# Designing an antibody Fv against a phage tail assembly chaperone-like protein

The target is a phage tail assembly chaperone-like domain-containing protein: MIIEAILKLNPKAEVSVSGDDINTIVWENGTPPIPKEQILAIIPQVELDIALDNLRAKRNKLLADSDYIVLADSTITPAKKSEWMNYRTALRNLTQGLDTIEKVNNVAYPLKPSK

The starting Fv, numbered sequentially along each chain: VH: DVQLQESGPSLVKPSQTLSLTCSVTGDSITSDFWSWIRKFPGNRLEYMGYVLDDGGAIYNPSLKSRISITRDTSKNQYYLDLNSVTTEDTATYYCANDTGEYWGQGTLVTVSA VL: DIVLTQSPATLSVTPGNSVSLSCRASQSVGNNLHWYQQKSHESPRLLIKYADSLQSGIPSRFSGSGSGTDFTLSINSVETEDFGMYFCQQNGGSPTTFGGGTKLEIK

Co-folded model of the target and the binder:
Amino acid sequence: MIIEAILKLNPKAEVSVSGDDINTIVWENGTPPIPKEQILAIIPQVELDIALDNLRAKRNKLLADSDYIVLADSTITPAKKSEWMNYRTALRNLTQGLDTIEKVNNVAYPLKPSK
Amino acid sequence: DVQLQESGPSLVKPSQTLSLTCSVTGDSITSDFWSWIRKFPGNRLEYMGYVLDDGGAIYNPSLKSRISITRDTSKNQYYLDLNSVTTEDTATYYCANDTGEYWGQGTLVTVSA
Amino acid sequence: DIVLTQSPATLSVTPGNSVSLSCRASQSVGNNLHWYQQKSHESPRLLIKYADSLQSGIPSRFSGSGSGTDFTLSINSVETEDFGMYFCQQNGGSPTTFGGGTKLEIK
């Protein structure tokens, strides 16, 4: 988490850290040191950003798994297609309002359509 | 087709851990999300949580300090562990899939001294 | 948590009459509202997903409507097998929650 916070503050930073311990930071290749207080202050936002990225990756996989239903299968009834479109809309909106780690970790996934 | 069946003790003492198993047949447990839901006396339903297709779990925050939902893909089973139970945990426990179409028959668990 | 308030708590009806059951959410859930039936000593049975999507094998006398915070399950010409509990469920907000239920009973 320390390295991720440093890279958010300076994307070009070259550093090494042992055991995620803020007291072990080595600033390499002339990278300007960042005060520990600034690094610690951004950690909660970095944790949330990582959690959201992971959730978006999962959500995107679920969308991809269902893409063929809306593009390729002319045998789906209009009612069943509507159910799948509601599911996919819920997936596209999945991350809305998730402004804490707890909300991300406890997200309510939409109910998947039956075949 | 798809079938779910709960198994486990019908009586648990206060402060103990309630442990239930859901056995799934007719589908792979890795293809969907799988839930635990309970129904209290007086017909109130509570969504407890679910295990994801990758083995991660999502819990109702009201239970987070006491609940664990896990799975064993080789047995095609998933599990509920509820720690430190009280008489308030007396309920019928259901397992269910992520479409809401398939439910187990439910198992009554009584928490009593 | 999003609270789902179902009304009435008990509804007495003569078979053949039509009824409407209400589910109100404490905040908007969009159309992420689903309806279940549970008869005595049975598991819940899914009736409707996404407010108005009737599930396979469910009689056409069942229908759903609503969006946002106000939802209705309608049963046209209630049959004797329809008596039991009816629950709404939302997953538009975290955590997933159920309503308190409406008991449909014979008058």

All structures and outcomes here are computed predictions rather than measurements, and real binding may differ.

## The light-chain face and its heavy-chain neighbors

What does light-chain N31→D do in CDR-L1? It scores far below the starting design. The asparagine hydrogen-bonds to target N86, while the variant has no reliable placement on the target. Aspartate is similar in shape but charged and unable to donate a hydrogen bond, so the neutral amide may matter.

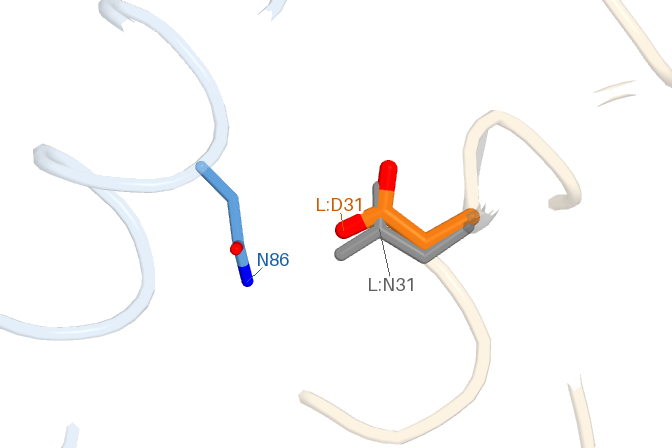
Light-chain N31→D overlaid on the earlier pose near target N86, with the old side chain gray, the new one orange and target residues blue. Throughout, dashed lines are the polar contacts of just the one model drawn; the text goes by what most predictions agree on, which may be fewer bonds.

How about heavy-chain D32→E/Y50→N with light-chain K49→Y/T96→Y? The calculation strongly disfavors them and settles on no pose. Originally, heavy-chain D32 forms a salt bridge with target K112, as does light-chain framework K49 with target E83, and heavy-chain Y50 hydrogen-bonds to the target backbone at V107 and Y109. Disturbing any of these could be costly.

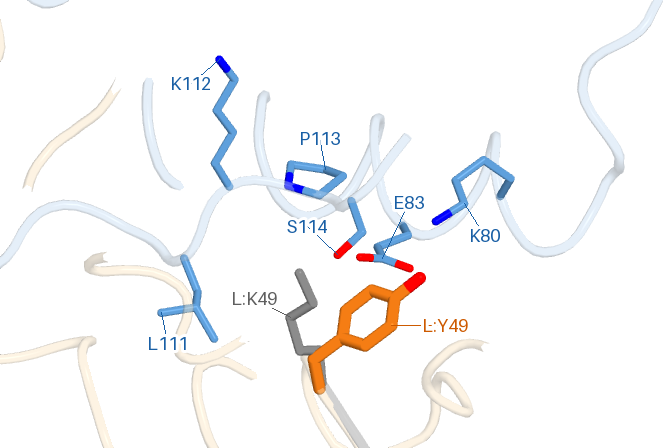
Light-chain K49→Y overlaid near target E83, L111 and K112.

What follows from heavy-chain F33→M/G100→Y with light-chain N32→L/Y50→S? The variant ranks much lower, its placement uncertain. Two packing rings disappear: heavy-chain F33 from target K58 and Y109, and light-chain Y50 from target E83, N86, Y87 and L111. Lost aromatic surface is a plausible cause, though the four mutations cannot be separated.

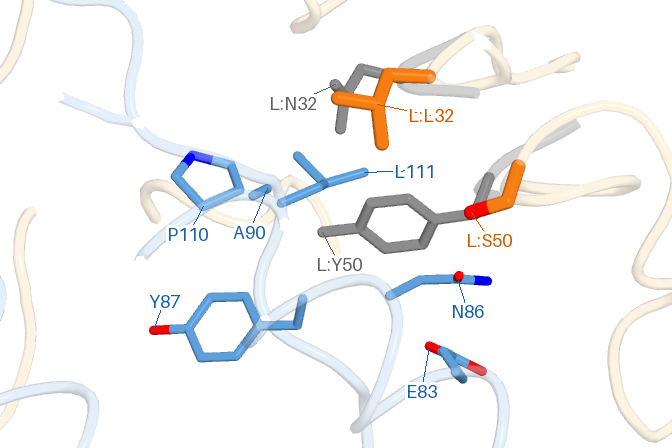
Light-chain Y50→S/N32→L overlaid near target N86, Y87 and A90.

What does light-chain S94→G do in CDR-L3? It is predicted to weaken binding greatly, leaving no dependable pose. Serine hydrogen-bonds to the backbone of target N106 and rests against target V107. Glycine has no hydroxyl to make that bond and may also loosen the loop.

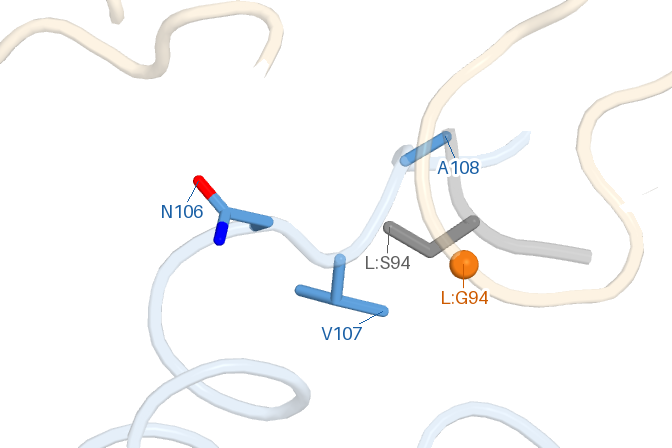
Light-chain S94→G beside target N106, V107 and A108.

And heavy-chain T99→S with light-chain G93→P/S94→I/T96→L? This variant also scores far below the start, without a clear pose. Isoleucine at light-chain 94 offers packing surface but again no hydroxyl. The proline may reshape CDR-L3, and heavy-chain 99 loses a methyl group where it meets target K112 and P113, so several causes are possible.

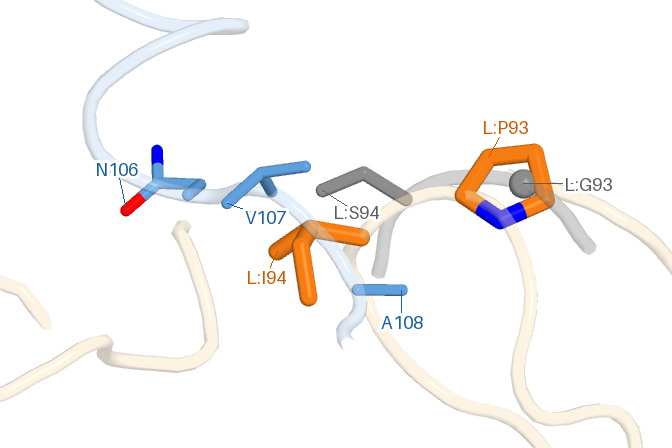
Light-chain S94→I/G93→P overlaid near target N106, V107 and A108.

## Around target L111 and Y109

How does heavy-chain G100→F fare in CDR-H3? It is predicted to be very harmful. Glycine only grazes target L111, and the variant cannot be placed reliably. A ring may not fit here, or the loop may need a backbone shape that glycine permits. Either reading fits the earlier variant with tyrosine at this position.

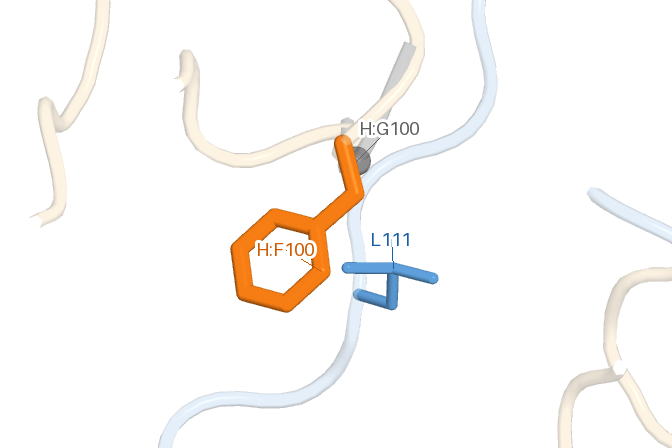
Heavy-chain G100→F beside target L111.

What if a side chain shrinks instead, with light-chain H34→A in CDR-L1? The variant ranks far lower and its pose is unresolved. Histidine lies against target L111, and alanine is probably too short to cover that hydrophobic side chain.

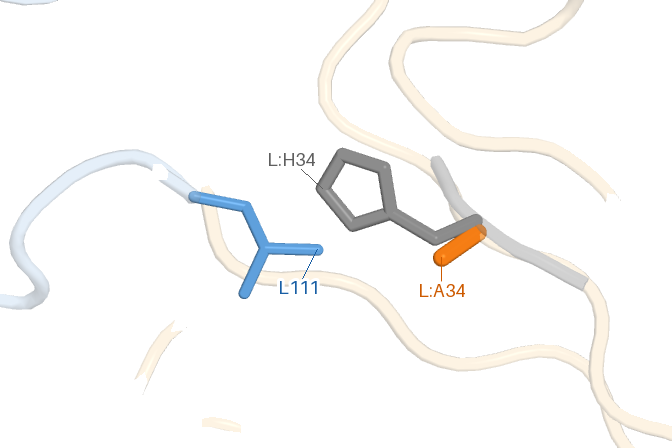
Light-chain H34→A overlaid near target L111.

What about heavy-chain F33→E in CDR-H1? The calculation heavily disfavors it and finds no convincing pose. Phenylalanine packs against target K58 and Y109. Glutamate could in principle pair with the lysine, but the result suggests that a broad nonpolar surface is worth more here than a complementary charge.

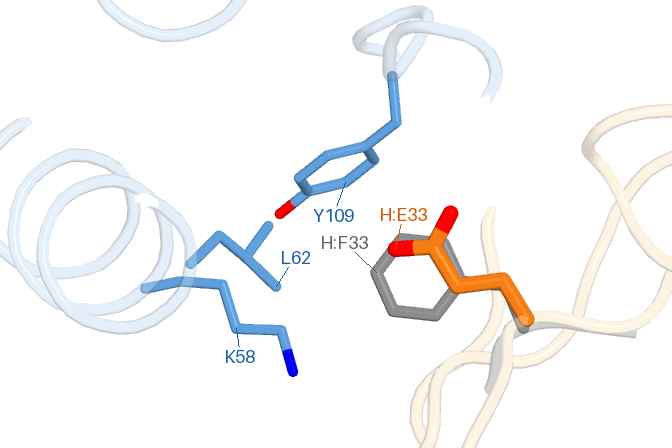
Heavy-chain F33→E overlaid near target K58, L62 and Y109.

## The flanking target helices

What comes of heavy-chain D54→N with light-chain N31→G/G93→P/S94→V? The variant scores far below the start, with no trustworthy placement. It removes the light-chain groups that hydrogen-bond to target N86 and the backbone of target N106. Light-chain 31 and 94 are both sensitive when mutated alone, so these losses likely contribute.

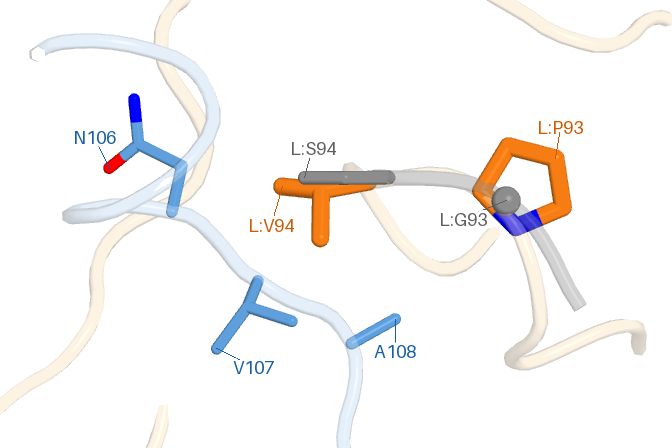
Light-chain S94→V/G93→P overlaid near target N106, V107 and A108.

Where does heavy-chain F33→D/D98→S with light-chain N32→M/K49→Y land? It ranks much lower, and its new contacts cannot be read. An acid again replaces the ring at heavy-chain 33, and tyrosine at light-chain 49 cannot keep the salt bridge to target E83. Either could matter, as could the other two mutations.

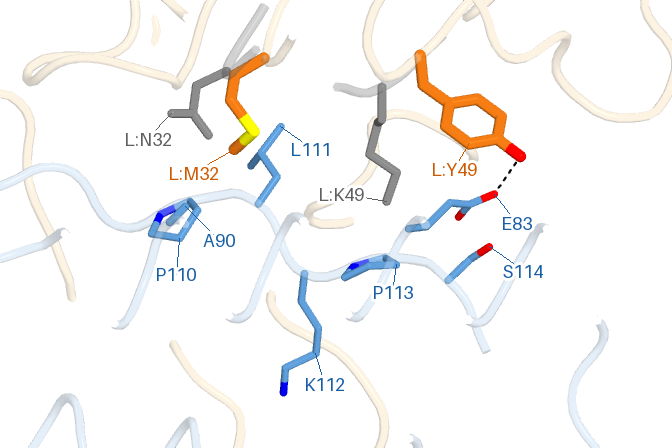
Light-chain K49→Y/N32→M beside target E83, A90 and L111.

How does heavy-chain I58→F/D98→R/T99→W with light-chain S53→R compare? It is strongly disfavored by the calculation, which cannot place it with confidence. All four side chains grow, so crowding is possible. Arginine at light-chain 53 could pair with target E83, the serine's hydrogen-bond partner, but arginine at heavy-chain 98 may bring a like charge close to target K112. No single mutation can be blamed.

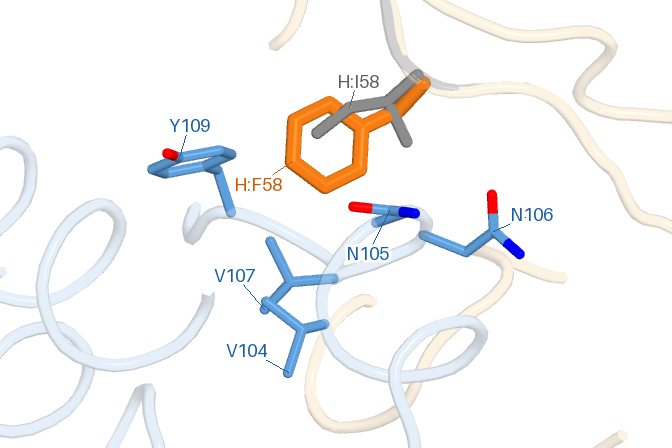
Heavy-chain I58→F overlaid near target N106, V107 and Y109.

What is the effect of light-chain N32→A alone, in CDR-L1? It is predicted to weaken binding sharply, and the pose becomes uncertain. The asparagine merely brushes target A90, so its contacts do not explain the loss.

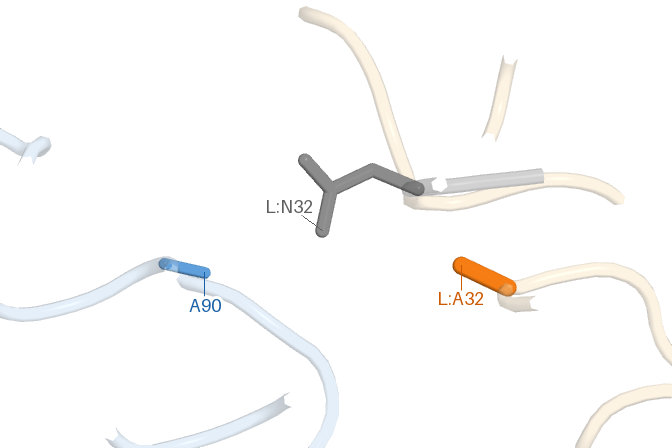
Light-chain N32→A beside target A90.

What about heavy-chain I58→N in CDR-H2? It scores far below the start, which remains the best design so far. Isoleucine sits against target N106 and Y109, whereas the variant has no settled pose. Asparagine is polar and somewhat smaller, and probably makes a poorer neighbor for the tyrosine ring.

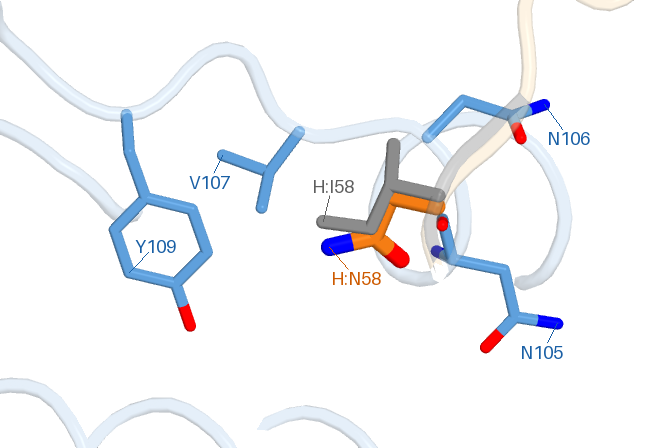
Heavy-chain I58→N overlaid near target N106, V107 and Y109.

## Along the target's C-terminal loop

What does heavy-chain D98→Q do in CDR-H3? It is predicted to strengthen binding, and the mutation is carried forward. Aspartate lies against target K112, with a hydrogen bond between their backbones. Glutamine instead hydrogen-bonds to the backbone of target Y109 and packs against target L111, which also gains contact with heavy-chain T99 and light-chain N91. Heavy-chain F33 and P61 lose their packing with target K58 and N106, respectively. A longer, neutral side chain that can both donate and accept hydrogen bonds plausibly suits exposed backbone beside a leucine better than a short acid does.

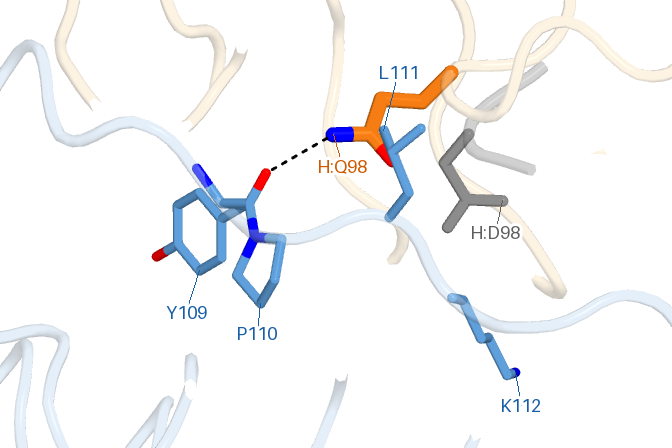
Heavy-chain D98→Q beside target Y109, P110, L111 and K112.

What happens on adding heavy-chain D27→Q/E101→L with light-chain N91→V/G93→Y? The variant ranks far lower than the best design so far, and its placement is doubtful. Heavy-chain E101 hydrogen-bonds to target S114, and light-chain N91 to the backbone of target Y109. Nonpolar side chains cannot make such bonds, which may account for the drop. Heavy-chain D27 has no lasting target contact and light-chain G93 only skims target A108, but those mutations could still disturb their loops.

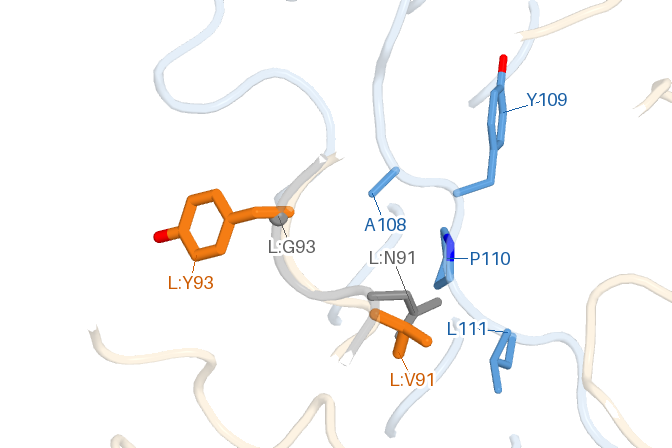
Light-chain N91→V/G93→Y overlaid near target A108, Y109 and L111.

How about heavy-chain F33→W/L52→F/T99→G with light-chain S53→N? The variant scores above the best design so far, and all four mutations are kept. At heavy-chain 33, phenylalanine now packs only against target Y109, while tryptophan also reaches target L62 and K112. Phenylalanine at heavy-chain 52 keeps the leucine's contact with target Y109 and adds target K58. Larger rings plausibly cover more of this tyrosine and the nonpolar stems of the lysines. Light-chain 53 trades packing against target E83 for hydrogen bonds to target S82 and N86.

Glycine at heavy-chain 99 gives up most of the threonine's contact with target L111 and K112, and the neighboring Q98 shifts its hydrogen bonding along the target backbone from Y109 to P110 and K112. Heavy-chain D53 loses its salt bridge to target K58, while heavy-chain E101 loses a hydrogen bond to target S114 and comes near the like charge of target E83. The net gain can be credited only to the four mutations together.

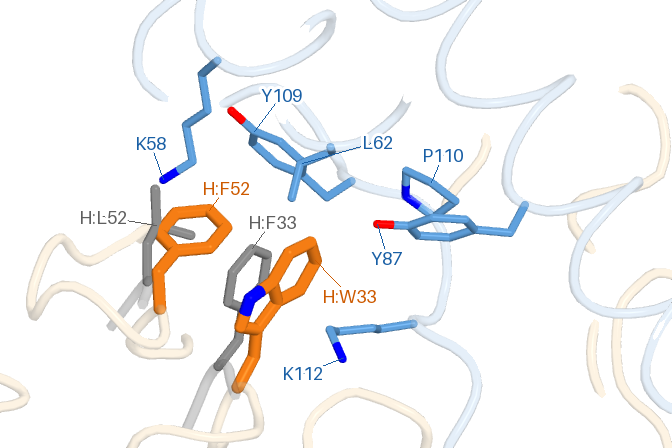
Heavy-chain F33→W/L52→F beside target K58, L62, Y109 and K112.

And heavy-chain I58→H/Q98→W/Y102→S with light-chain N91→F? The combination is predicted to be very harmful, leaving no reliable pose. Heavy-chain Q98 and light-chain N91 each hydrogen-bond to the target backbone while lying against target L111. Bulky rings in place of these amides may break those bonds and crowd the leucine, though the other two mutations may contribute.

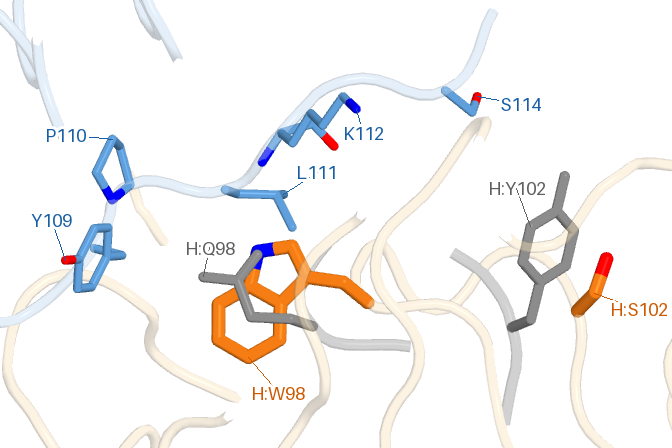
Heavy-chain Q98→W/Y102→S beside target P110, L111, K112 and S114.

## The whole interface

The best design overall carries heavy-chain F33→W/L52→F/D98→Q/T99→G and light-chain S53→N. It ranks far higher than the start, and its interface is predicted with moderate confidence.

Its sequence is: VH: DVQLQESGPSLVKPSQTLSLTCSVTGDSITSDWWSWIRKFPGNRLEYMGYVFDDGGAIYNPSLKSRISITRDTSKNQYYLDLNSVTTEDTATYYCANQGGEYWGQGTLVTVSA VL: DIVLTQSPATLSVTPGNSVSLSCRASQSVGNNLHWYQQKSHESPRLLIKYADNLQSGIPSRFSGSGSGTDFTLSINSVETEDFGMYFCQQNGGSPTTFGGGTKLEIK

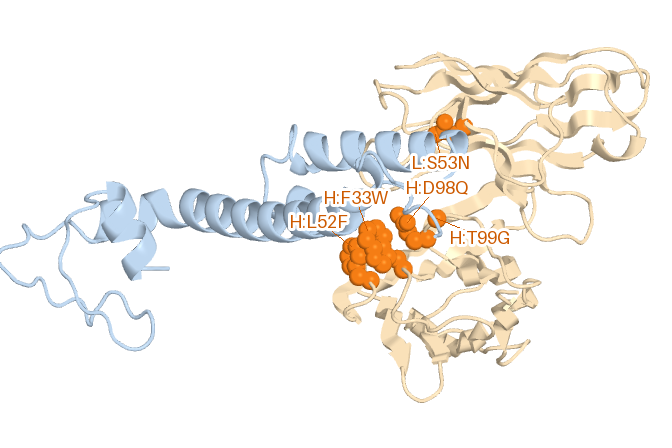
The final complex, with the target pale blue, the binder pale orange and the side chains that differ from the start as orange spheres.

What does this target want from a binder? The predictions favor polar groups that hydrogen-bond to its backbone from N106 to K112, supplied by heavy-chain Y50 and Q98 and light-chain K49, N91 and S94. They also favor nonpolar cover for target Y109, from rings at heavy-chain 33, 50 and 52 and isoleucine at 58, and for target L111, where light-chain H34 appears important.

On the helices, the predictions favor neutral amides at light-chain 31 and 53 facing target N86, with light-chain Y50 spread over target E83, N86 and Y87. Opposite charges pair light-chain K49 with target E83 and, in the final design, heavy-chain D54 with target K58. Support is firmest at positions mutated alone.

The predictions argue against acids at heavy-chain 33 or light-chain 31, a ring at heavy-chain 100, asparagine at heavy-chain 58, and trimming light-chain 32, 34 or 94. More tentatively, they disfavor bulky or nonpolar replacements for the amides at heavy-chain 98 and light-chain 91, which hold the target's backbone.